Researcher: The binder covers a patch of helices and loops on an ABM domain-containing protein from Cytophagia. It is an antibody Fv, numbered sequentially along each chain.

Target: MTFRLNSNIPDDDFSLVNKEVGAFLQKQAGFVSRELGKVNDSTWIDVLRWQSRKHFEEAYAKSADDETVKRMSDMINFDTVLPLSFNVHPISFQ

Starting design: VH: QVQLTESGPGLVAPSQSLSITCTVSGFSLTDYRVHWVRQPPGKGLEWLVVILEDGNTYYNSALKSRLSISKDNSKSQVFLKMNSLQTDDTAMYYCARGKTMAYWGQGTTLTVSS VL: DIELTQSPATLSVTPGDSVSLSCRASQSNFLGFHWYQQKSHESPRLLIKYVVIRESGIPSRFSGSGSGTDFTLSINSVETEDFGMYFCQQVLDDVATFGGGTKLEIK

Predicted structure:
């Protein structure tokens, strides 16, 4: 997915919180990889790979109670997220 | 401050057309999409239509033949038109902002009656 | 066409009870799923977005969950201010649909 941050959120603050989110993801069954970066001055891209859609859905449910994931989510402007319908399991092969 | 305010005629006769306006402040219509949602008295919410930031539109398929939406970005206004009104179109009409509809207007009542 | 079935239609509880509201979708679109509250004579209020994410300012007693086509709004220890209508919503390809609603009322 692609997105922009809320106003006045520094890139370094978002990067720092996502380092902690990485620790949450590493503990989740079926997590394969994450690629998080910027495509321009204001737009981020986040690509996650999971072994199955079910693994993703289970991890996503647990993320609701994770304080680090909550802090990260609070920085995102959800009106800018693309695609809106979210392919729940975007799969990319190297 | 993000605000949305609906305005409309209040009372309209059957077979006539509705025209209602959503006036927005605190944001640009080029940055956020706007939806129309209605609620008949004592009933649930019915999504009608959205106009996207770029001007693309998507409609409730059951009502598509009677609805149109447009906007004027420079006036901060979104317009809903509904043709061939019937008494069951009586409802509160809301506009709402965003992909997740986090901001709503107070609504405007439309009564379709002889 | 998206169809959403909310259950129960009415839920009568005493303040302090914990409750769950159910919404079943006719089509799978896991992350396009949201919950709204509407109190008497008020506009709807976004509670939960994308299945699990609380909107800013929403109390932690509200939580969302779901998988596949089955979604749940949970309220832990209902307060008197929580009584009203609750609507689920699914969005697919920029087209939205609301569920029929669940009324949460005092017993």
């Amino acid at each position: 997915m692609t997105f922009r941050l809320n106003s006045n959120i520094p890139d370094d603050d978002f990067s720092l919180v996502n380092k902690e989110v990485g620790a949450f993801l590493q503990k989740q069954a079926g997590f394969v990889s994450r690629e998080l970066g910027k495509v321009n001055d204001s737009t981020w891209i986040d690509v996650l790979r999971w072994q199955s859609r079910k693994h993703f859905e289970e991890a996503y449910a647990k993320s609701a109670d994770d304080e680090t994931v909550k802090r990260m989510s609070d920085m995102i402007n959800f009106d800018t997220v693309l695609p809106l319908s979210f392919n729940v399991h975007p799969i990319s092969f190297q | 401050q993000v605000q949305l305010t609906e305005s409309g005629p209040g009372l309209v006769a059957p077979s006539q057309s509705l025209s209602i306006t959503c006036t927005v402040s605190g944001f640009s219509l080029t940055d956020y999409r706007v939806h129309w949602v209605r609620q008949p008295p004592g009933k649930g919410l019915e999504w009608l239509v959205v106009i996207l930031e770029d001007g693309n539109t998507y409609y409730n398929s059951a009502l598509k033949s009677r609805l149109s939406i447009s906007k004027d970005n420079s006036k901060s206004q979104v317009f809903l038109k509904m043709n061939s009104l019937q008494t069951d179109d009586t409802a509160m009409y809301y506009c709402a902002r965003g992909k997740t509809m986090a901001y709503w207007g107070q609504g405007t009542t439309l009564t379709v009656s002889s | 066409d998206i169809e959403l079935t909310q259950s129960p239609a009415t839920l009568s509880v005493t303040p302090g009870d914990s409750v769950s509201l159910s919404c079943r979708a006719s089509q799978s679109n896991f992350l396009g799923f949201h919950w709204y509250q509407q109190k008497s004579h008020e506009s709807p209020r976004l509670l939960i977005k994308y299945v699990v994410i609380r909107e800013s300012g929403i109390p932690s007693r509200f939580s969302g969950s779901g998988s596949g086509t089955d979604f749940t709004l949970s309220i832990n220890s209902v307060e008197t201010e929580d009584f009203g209508m609750y609507f689920c919503q699914q969005v697919l390809d920029d087209v939205a649909t609301f569920g029929g609603g669940t009324k949460l009322e005092i017993k």

How do they meet?

Modeller: All structures and binding changes here are computed predictions, unconfirmed by measurement. The light chain rests against target Phe56, Glu57, Tyr60, Ala64 and Phe78, while the heavy chain reaches target Asp79 and Val81.

Researcher: Is heavy-chain T100Y with light-chain R54W bad news for binding?

Modeller: Yes, predicted binding is far worse. Heavy-chain Thr100 only grazes target Asp79, as light-chain Arg54 does target Lys70. With both bulky aromatics, the complex cannot be placed reliably, so no new contacts explain the loss. The start remains the incumbent, our best design so far.

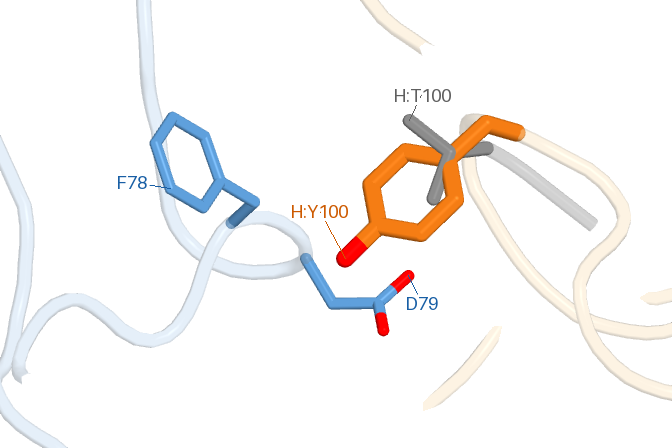
Heavy-chain T100Y, with the old side chain gray, the new one orange, and target Phe78 and Asp79 blue. The close-ups each come from a single predicted structure, whose polar contacts are dashed; the text goes by what most predictions agree on, which may be fewer bonds.

Researcher: Are heavy-chain G98N and K99R a gain or a loss, in your view?

Modeller: Seemingly a wash in the predictions, so neither is kept. In CDR-H3, Asn98 hydrogen-bonds to the backbone of target Asp79, which glycine only brushed, but Arg99 loses lysine's hydrogen bonds to target Asp79 and Val81. Light-chain Gly68 gains one to target Glu57. These changes may cancel.

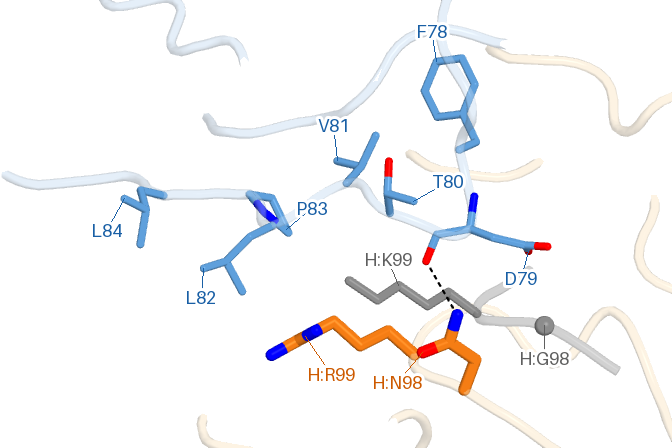
Heavy-chain G98N and K99R beside target Phe78 through Leu84.

Researcher: Does light-chain V51L weaken or strengthen the association?

Modeller: It is predicted to do neither, and the incumbent stays. Both side chains at this CDR-L2 position merely skim target Tyr60, while light-chain Leu31 loses its packing against target Phe56.

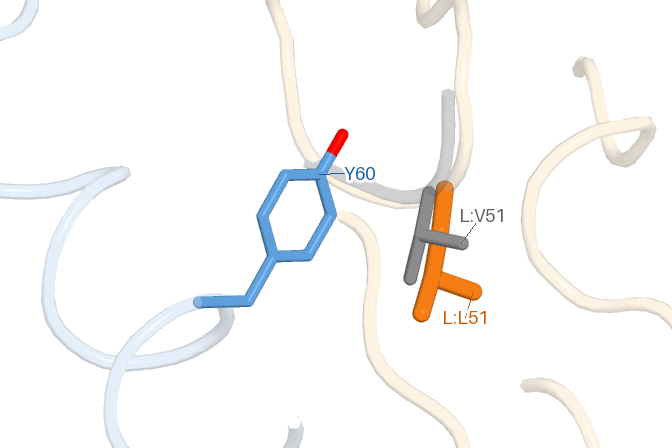
Light-chain V51L beside target Tyr60.

Researcher: Gain, loss or no change from light-chain N29S?

Modeller: A large predicted gain, making this the incumbent. Neither asparagine nor serine holds a contact with the target. However, neighbouring light-chain Phe30 leaves target Glu57 and Tyr60 for Pro83, Leu84 and Ser85. The smaller serine may let CDR-L1 settle differently, seating that ring against the target's loop.

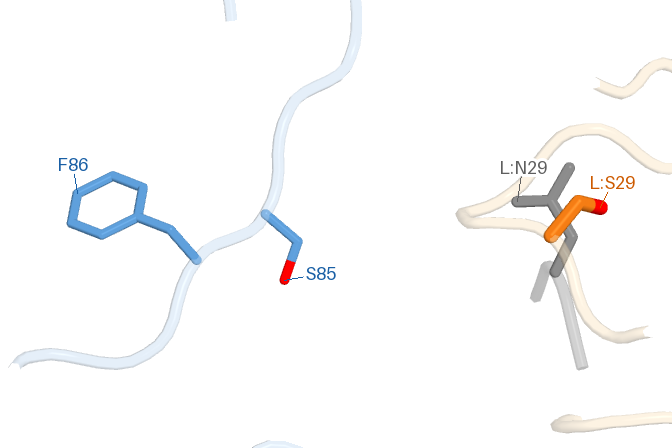
Light-chain N29S with target Ser85 and Phe86.

Researcher: Is light-chain G32M worth synthesizing for tighter binding?

Modeller: Probably not; computed binding looks unchanged, and it is set aside. Methionine reaches from CDR-L1 to target Pro83, where glycine had no lasting contact, but that nonpolar packing seems insufficient alone.

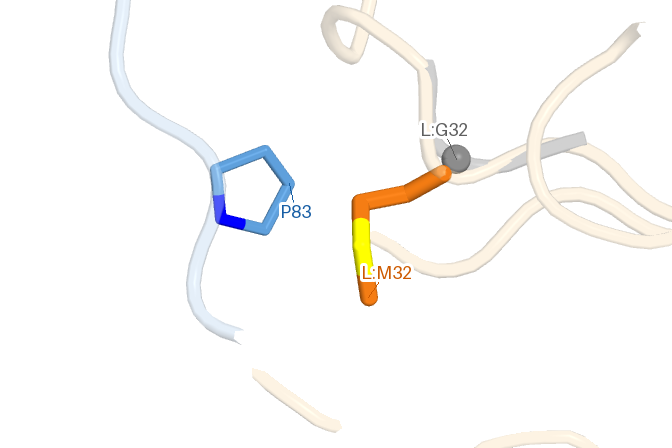
Light-chain G32M beside target Pro83.

Researcher: Are light-chain Y50F and V51L bad news together?

Modeller: Yes, modelled binding is worse, so the incumbent stands. Like tyrosine, light-chain Phe50 lies against target Phe78 and makes a backbone hydrogen bond to target Tyr60. Light-chain Leu51 loses valine's faint touch on that Tyr60, while heavy-chain Lys99 gains a backbone hydrogen bond to target Asp79. These contacts leave the decline unexplained.

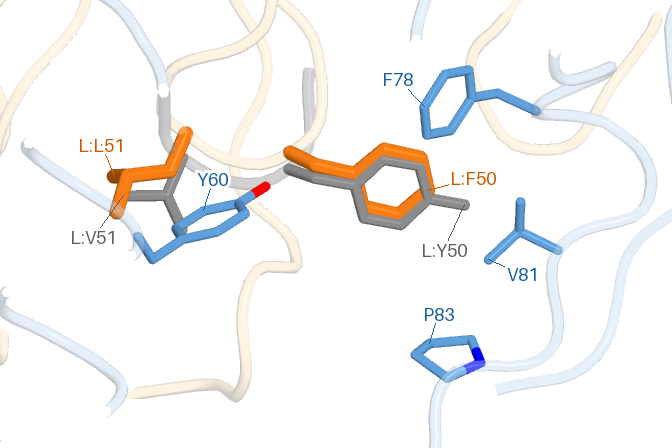
Light-chain Y50F and V51L with target Tyr60, Phe78, Val81 and Pro83.

Researcher: Would you call light-chain G32M with Y50F a gain or a loss?

Modeller: A predicted gain, and both join the incumbent. Light-chain Met32 adds packing against target Pro83. Light-chain Phe50 keeps tyrosine's contacts and also meets target Val81 and Pro83. Light-chain Leu31 reaches that proline too, and heavy-chain Thr100 hydrogen-bonds to target Asp79. Adding methionine while removing the hydroxyl may complete a hydrophobic cluster, since neither substitution brought a gain in its earlier step.

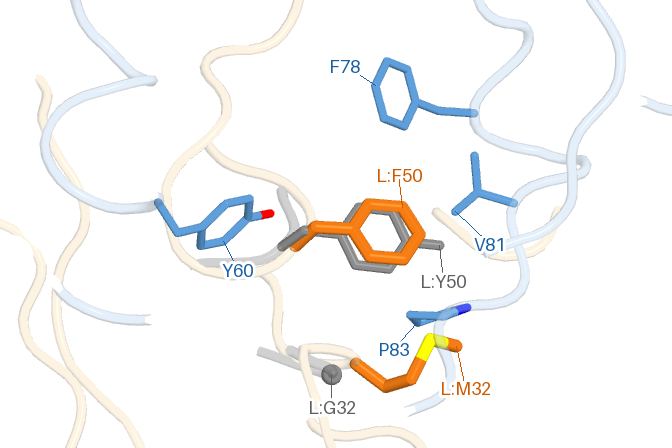
Light-chain G32M and Y50F with target Tyr60, Phe78, Val81 and Pro83.

Researcher: Do light-chain F33Q and L92D weaken or strengthen the association?

Modeller: Neither, by prediction, so the incumbent is unchanged. These CDR-L1 and CDR-L3 positions make no persistent target contact before or after, which may be why polar replacements are tolerated.

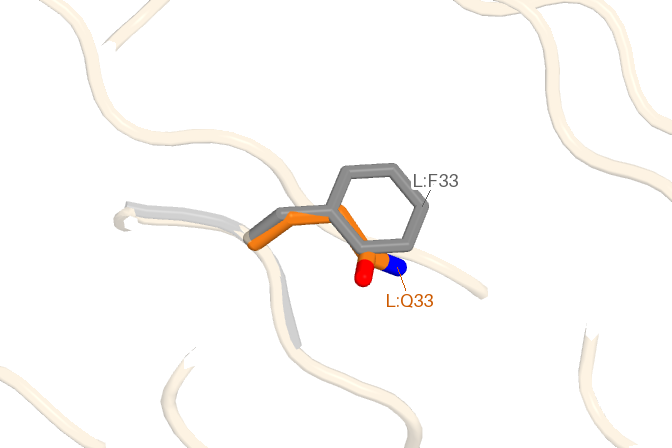
Light-chain F33Q, with no target residue near enough to draw.

Researcher: Gain, loss or no change from heavy-chain R97G with light-chain F30Y?

Modeller: A large computed loss, and both are dropped. Glycine removes the salt bridge from CDR-H3 Arg97 to target Asp79, whereas light-chain Tyr30 keeps phenylalanine's packing partners. The missing charge pair is the likelier cause, though this step does not isolate it.

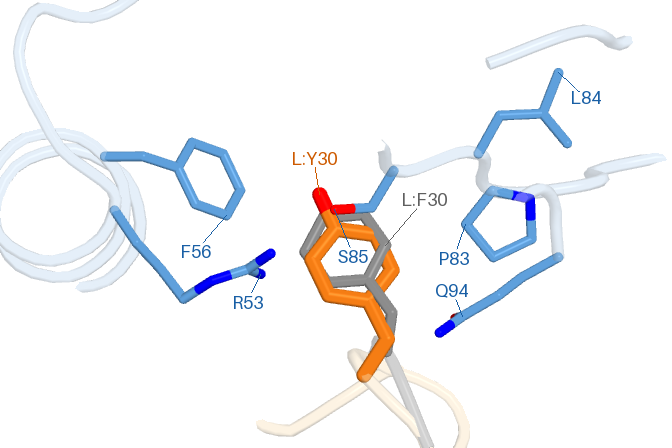
Light-chain F30Y with target Phe56, Pro83, Leu84 and Ser85.

Researcher: Is heavy-chain K99R with light-chain K49Y worth synthesizing?

Modeller: No, it is expected to bind far worse, and we keep the incumbent. Heavy-chain Arg99 lies against target Asp79, Thr80 and Leu82, trading lysine's hydrogen bond to the Val81 backbone for one between its own backbone and Asp79's. In the light-chain framework, Tyr49 still meets target Phe78 but lacks lysine's charge. Heavy-chain Asp31 and Tyr32 gain contacts with target Arg4 and Asn77 respectively, while light-chain Arg54 loses the incumbent's salt bridge to target Asp65. The lost polar interactions may outweigh the additions.

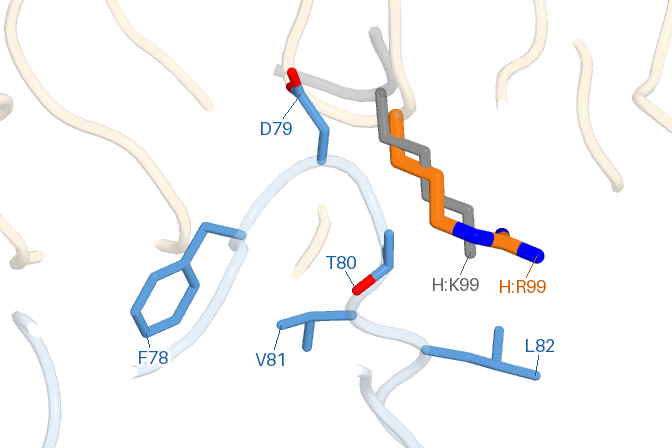
Heavy-chain K99R beside target Phe78 through Leu82.

Researcher: Are light-chain M32V, I53V and R54T bad news for binding?

Modeller: Yes, predicted binding falls, and none carries forward. The smaller valines still touch target Pro83 and Phe78 respectively. In CDR-L2, however, Thr54 loses arginine's salt bridge to target Asp65 and hydrogen bond to the Ala64 backbone. That plausibly costs more than heavy-chain Thr100 recovers through a new backbone hydrogen bond to target Asp79.

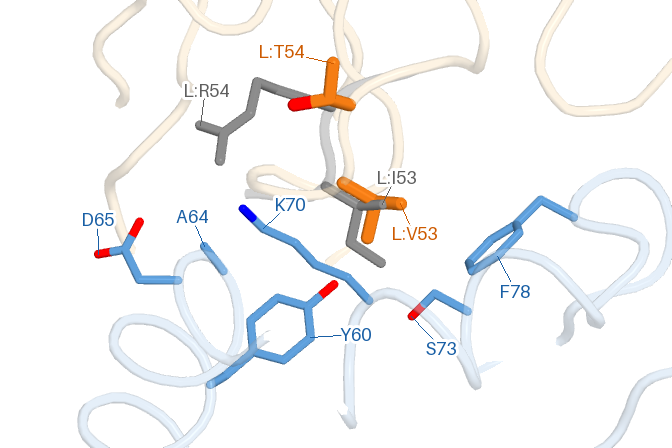
Light-chain I53V and R54T with target Ala64, Asp65 and Phe78.

Researcher: Do you see a gain or a loss from heavy-chain G98A with light-chain L31G and I53F?

Modeller: A large predicted loss, so the incumbent holds. Beforehand, heavy-chain Gly98 grazes target Asp79, light-chain Leu31 nestles against target Phe56, Tyr60 and Pro83, and light-chain Ile53 meets target Phe78. Afterwards, no dependable arrangement emerges. Removing leucine could leave a gap and the larger residues could crowd, but that is conjecture.

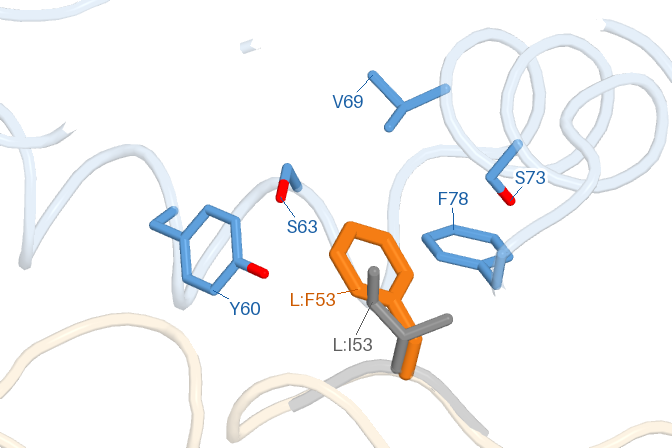
Light-chain I53F with target Tyr60, Val69 and Phe78.

Researcher: Do heavy-chain Y32D and R97S weaken or strengthen the association?

Modeller: They greatly weaken it in the predictions and are discarded. In CDR-H1, Tyr32 hydrogen-bonds to target Asn77 and leans on Asp79; aspartate instead puts a negative charge beside that acid. Heavy-chain Ser97 gives up the salt bridge to it, and light-chain Arg54 loses its bridge to target Asp65. Repulsion replacing attraction is a likely explanation.

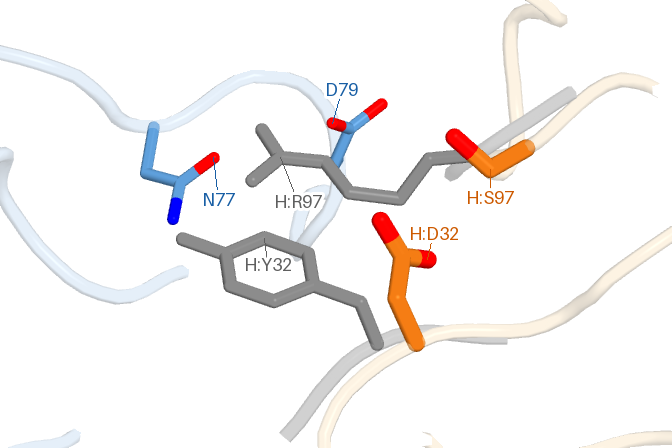
Heavy-chain Y32D and R97S beside target Asn77 and Asp79.

Researcher: Gain, loss or no change from heavy-chain Y32H and T100D with light-chain F30Y?

Modeller: A modelled loss, leaving the incumbent in place. Heavy-chain His32 stays against target Asp79 and hydrogen-bonds to it instead of Asn77. Light-chain Tyr30 preserves the existing packing. Heavy-chain Asp100 gives up threonine's contact with target Phe78 and hydrogen bond to Asp79, bringing like charges together. That repulsion is my main suspect.

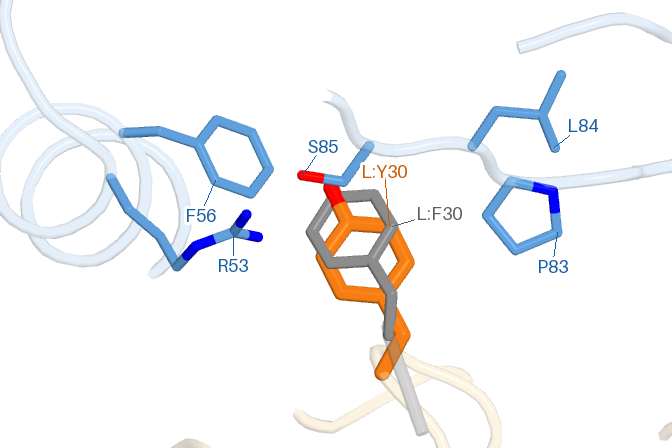
Light-chain F30Y with target Arg53, Phe56 and Pro83 through Ser85.

Researcher: Is the light-chain F33Q, V51L and L92D variant worth synthesizing for tighter binding?

Modeller: Likely yes; predicted binding improves, and it becomes the incumbent. Light-chain Leu51 now packs against target Tyr60, which valine only skimmed, while light-chain positions 33 and 92 still lack stable target contacts. Heavy-chain Tyr32 and Thr100 lose their hydrogen bonds to target Asn77 and Asp79, and light-chain Ser67 its packing against target Glu57. Leucine's reach may help, but earlier steps with V51L or the other pair brought no gain, so the benefit seems to depend on the combination.

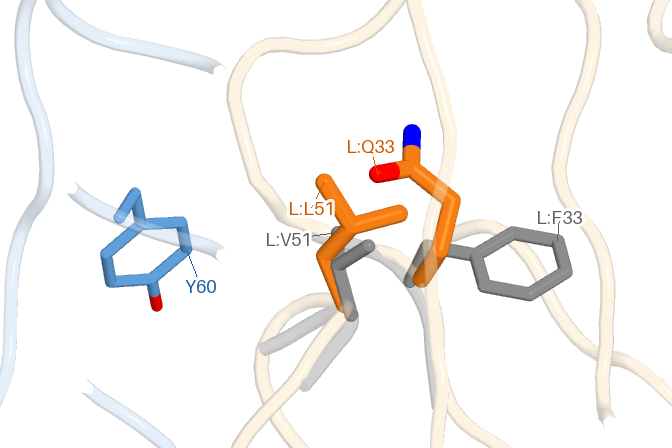
Light-chain V51L and F33Q with target Tyr60.

Researcher: Which design is best overall?

Modeller: This last incumbent, with light-chain N29S, G32M, F33Q, Y50F, V51L and L92D and an unchanged heavy chain. Its predicted binding is far better than the start's, and its interface is confidently modelled.

Final design: VH: QVQLTESGPGLVAPSQSLSITCTVSGFSLTDYRVHWVRQPPGKGLEWLVVILEDGNTYYNSALKSRLSISKDNSKSQVFLKMNSLQTDDTAMYYCARGKTMAYWGQGTTLTVSS VL: DIELTQSPATLSVTPGDSVSLSCRASQSSFLMQHWYQQKSHESPRLLIKFLVIRESGIPSRFSGSGSGTDFTLSINSVETEDFGMYFCQQVDDDVATFGGGTKLEIK

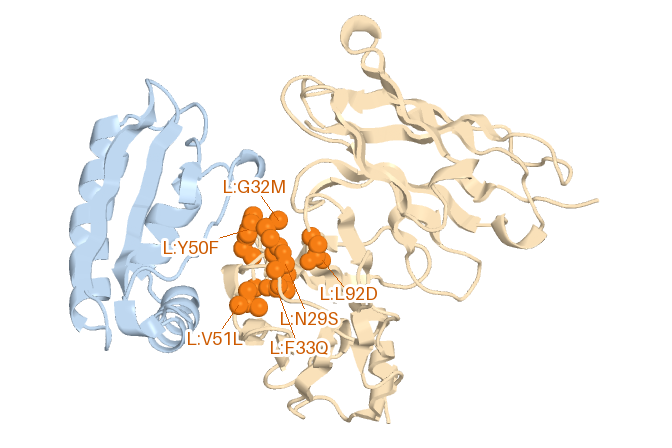
The final complex, with the target pale blue, the binder pale orange and side chains that differ from the start as orange spheres.

Researcher: What does this target want from a binder?

Modeller: The predictions favor hydrophobic light-chain residues, Phe30, Leu31, Met32 and Phe50 through Ile53, over target Phe56, Tyr60, Phe78 and Pro83. They also favor serine at light-chain position 29, apparently for positioning its neighbour.

Around that patch, they favor heavy-chain Arg97 paired with target Asp79, light-chain Arg54 paired with target Asp65, and heavy-chain Lys99 bonded to the target's Val81 backbone. They argue against removing those arginines, placing acids at heavy-chain positions 32 or 100, stripping light-chain Leu31, or adding aromatics at heavy-chain 100 or light-chain 49, 53 and 54. Each of those warnings comes from combined substitutions, so individual blame remains uncertain.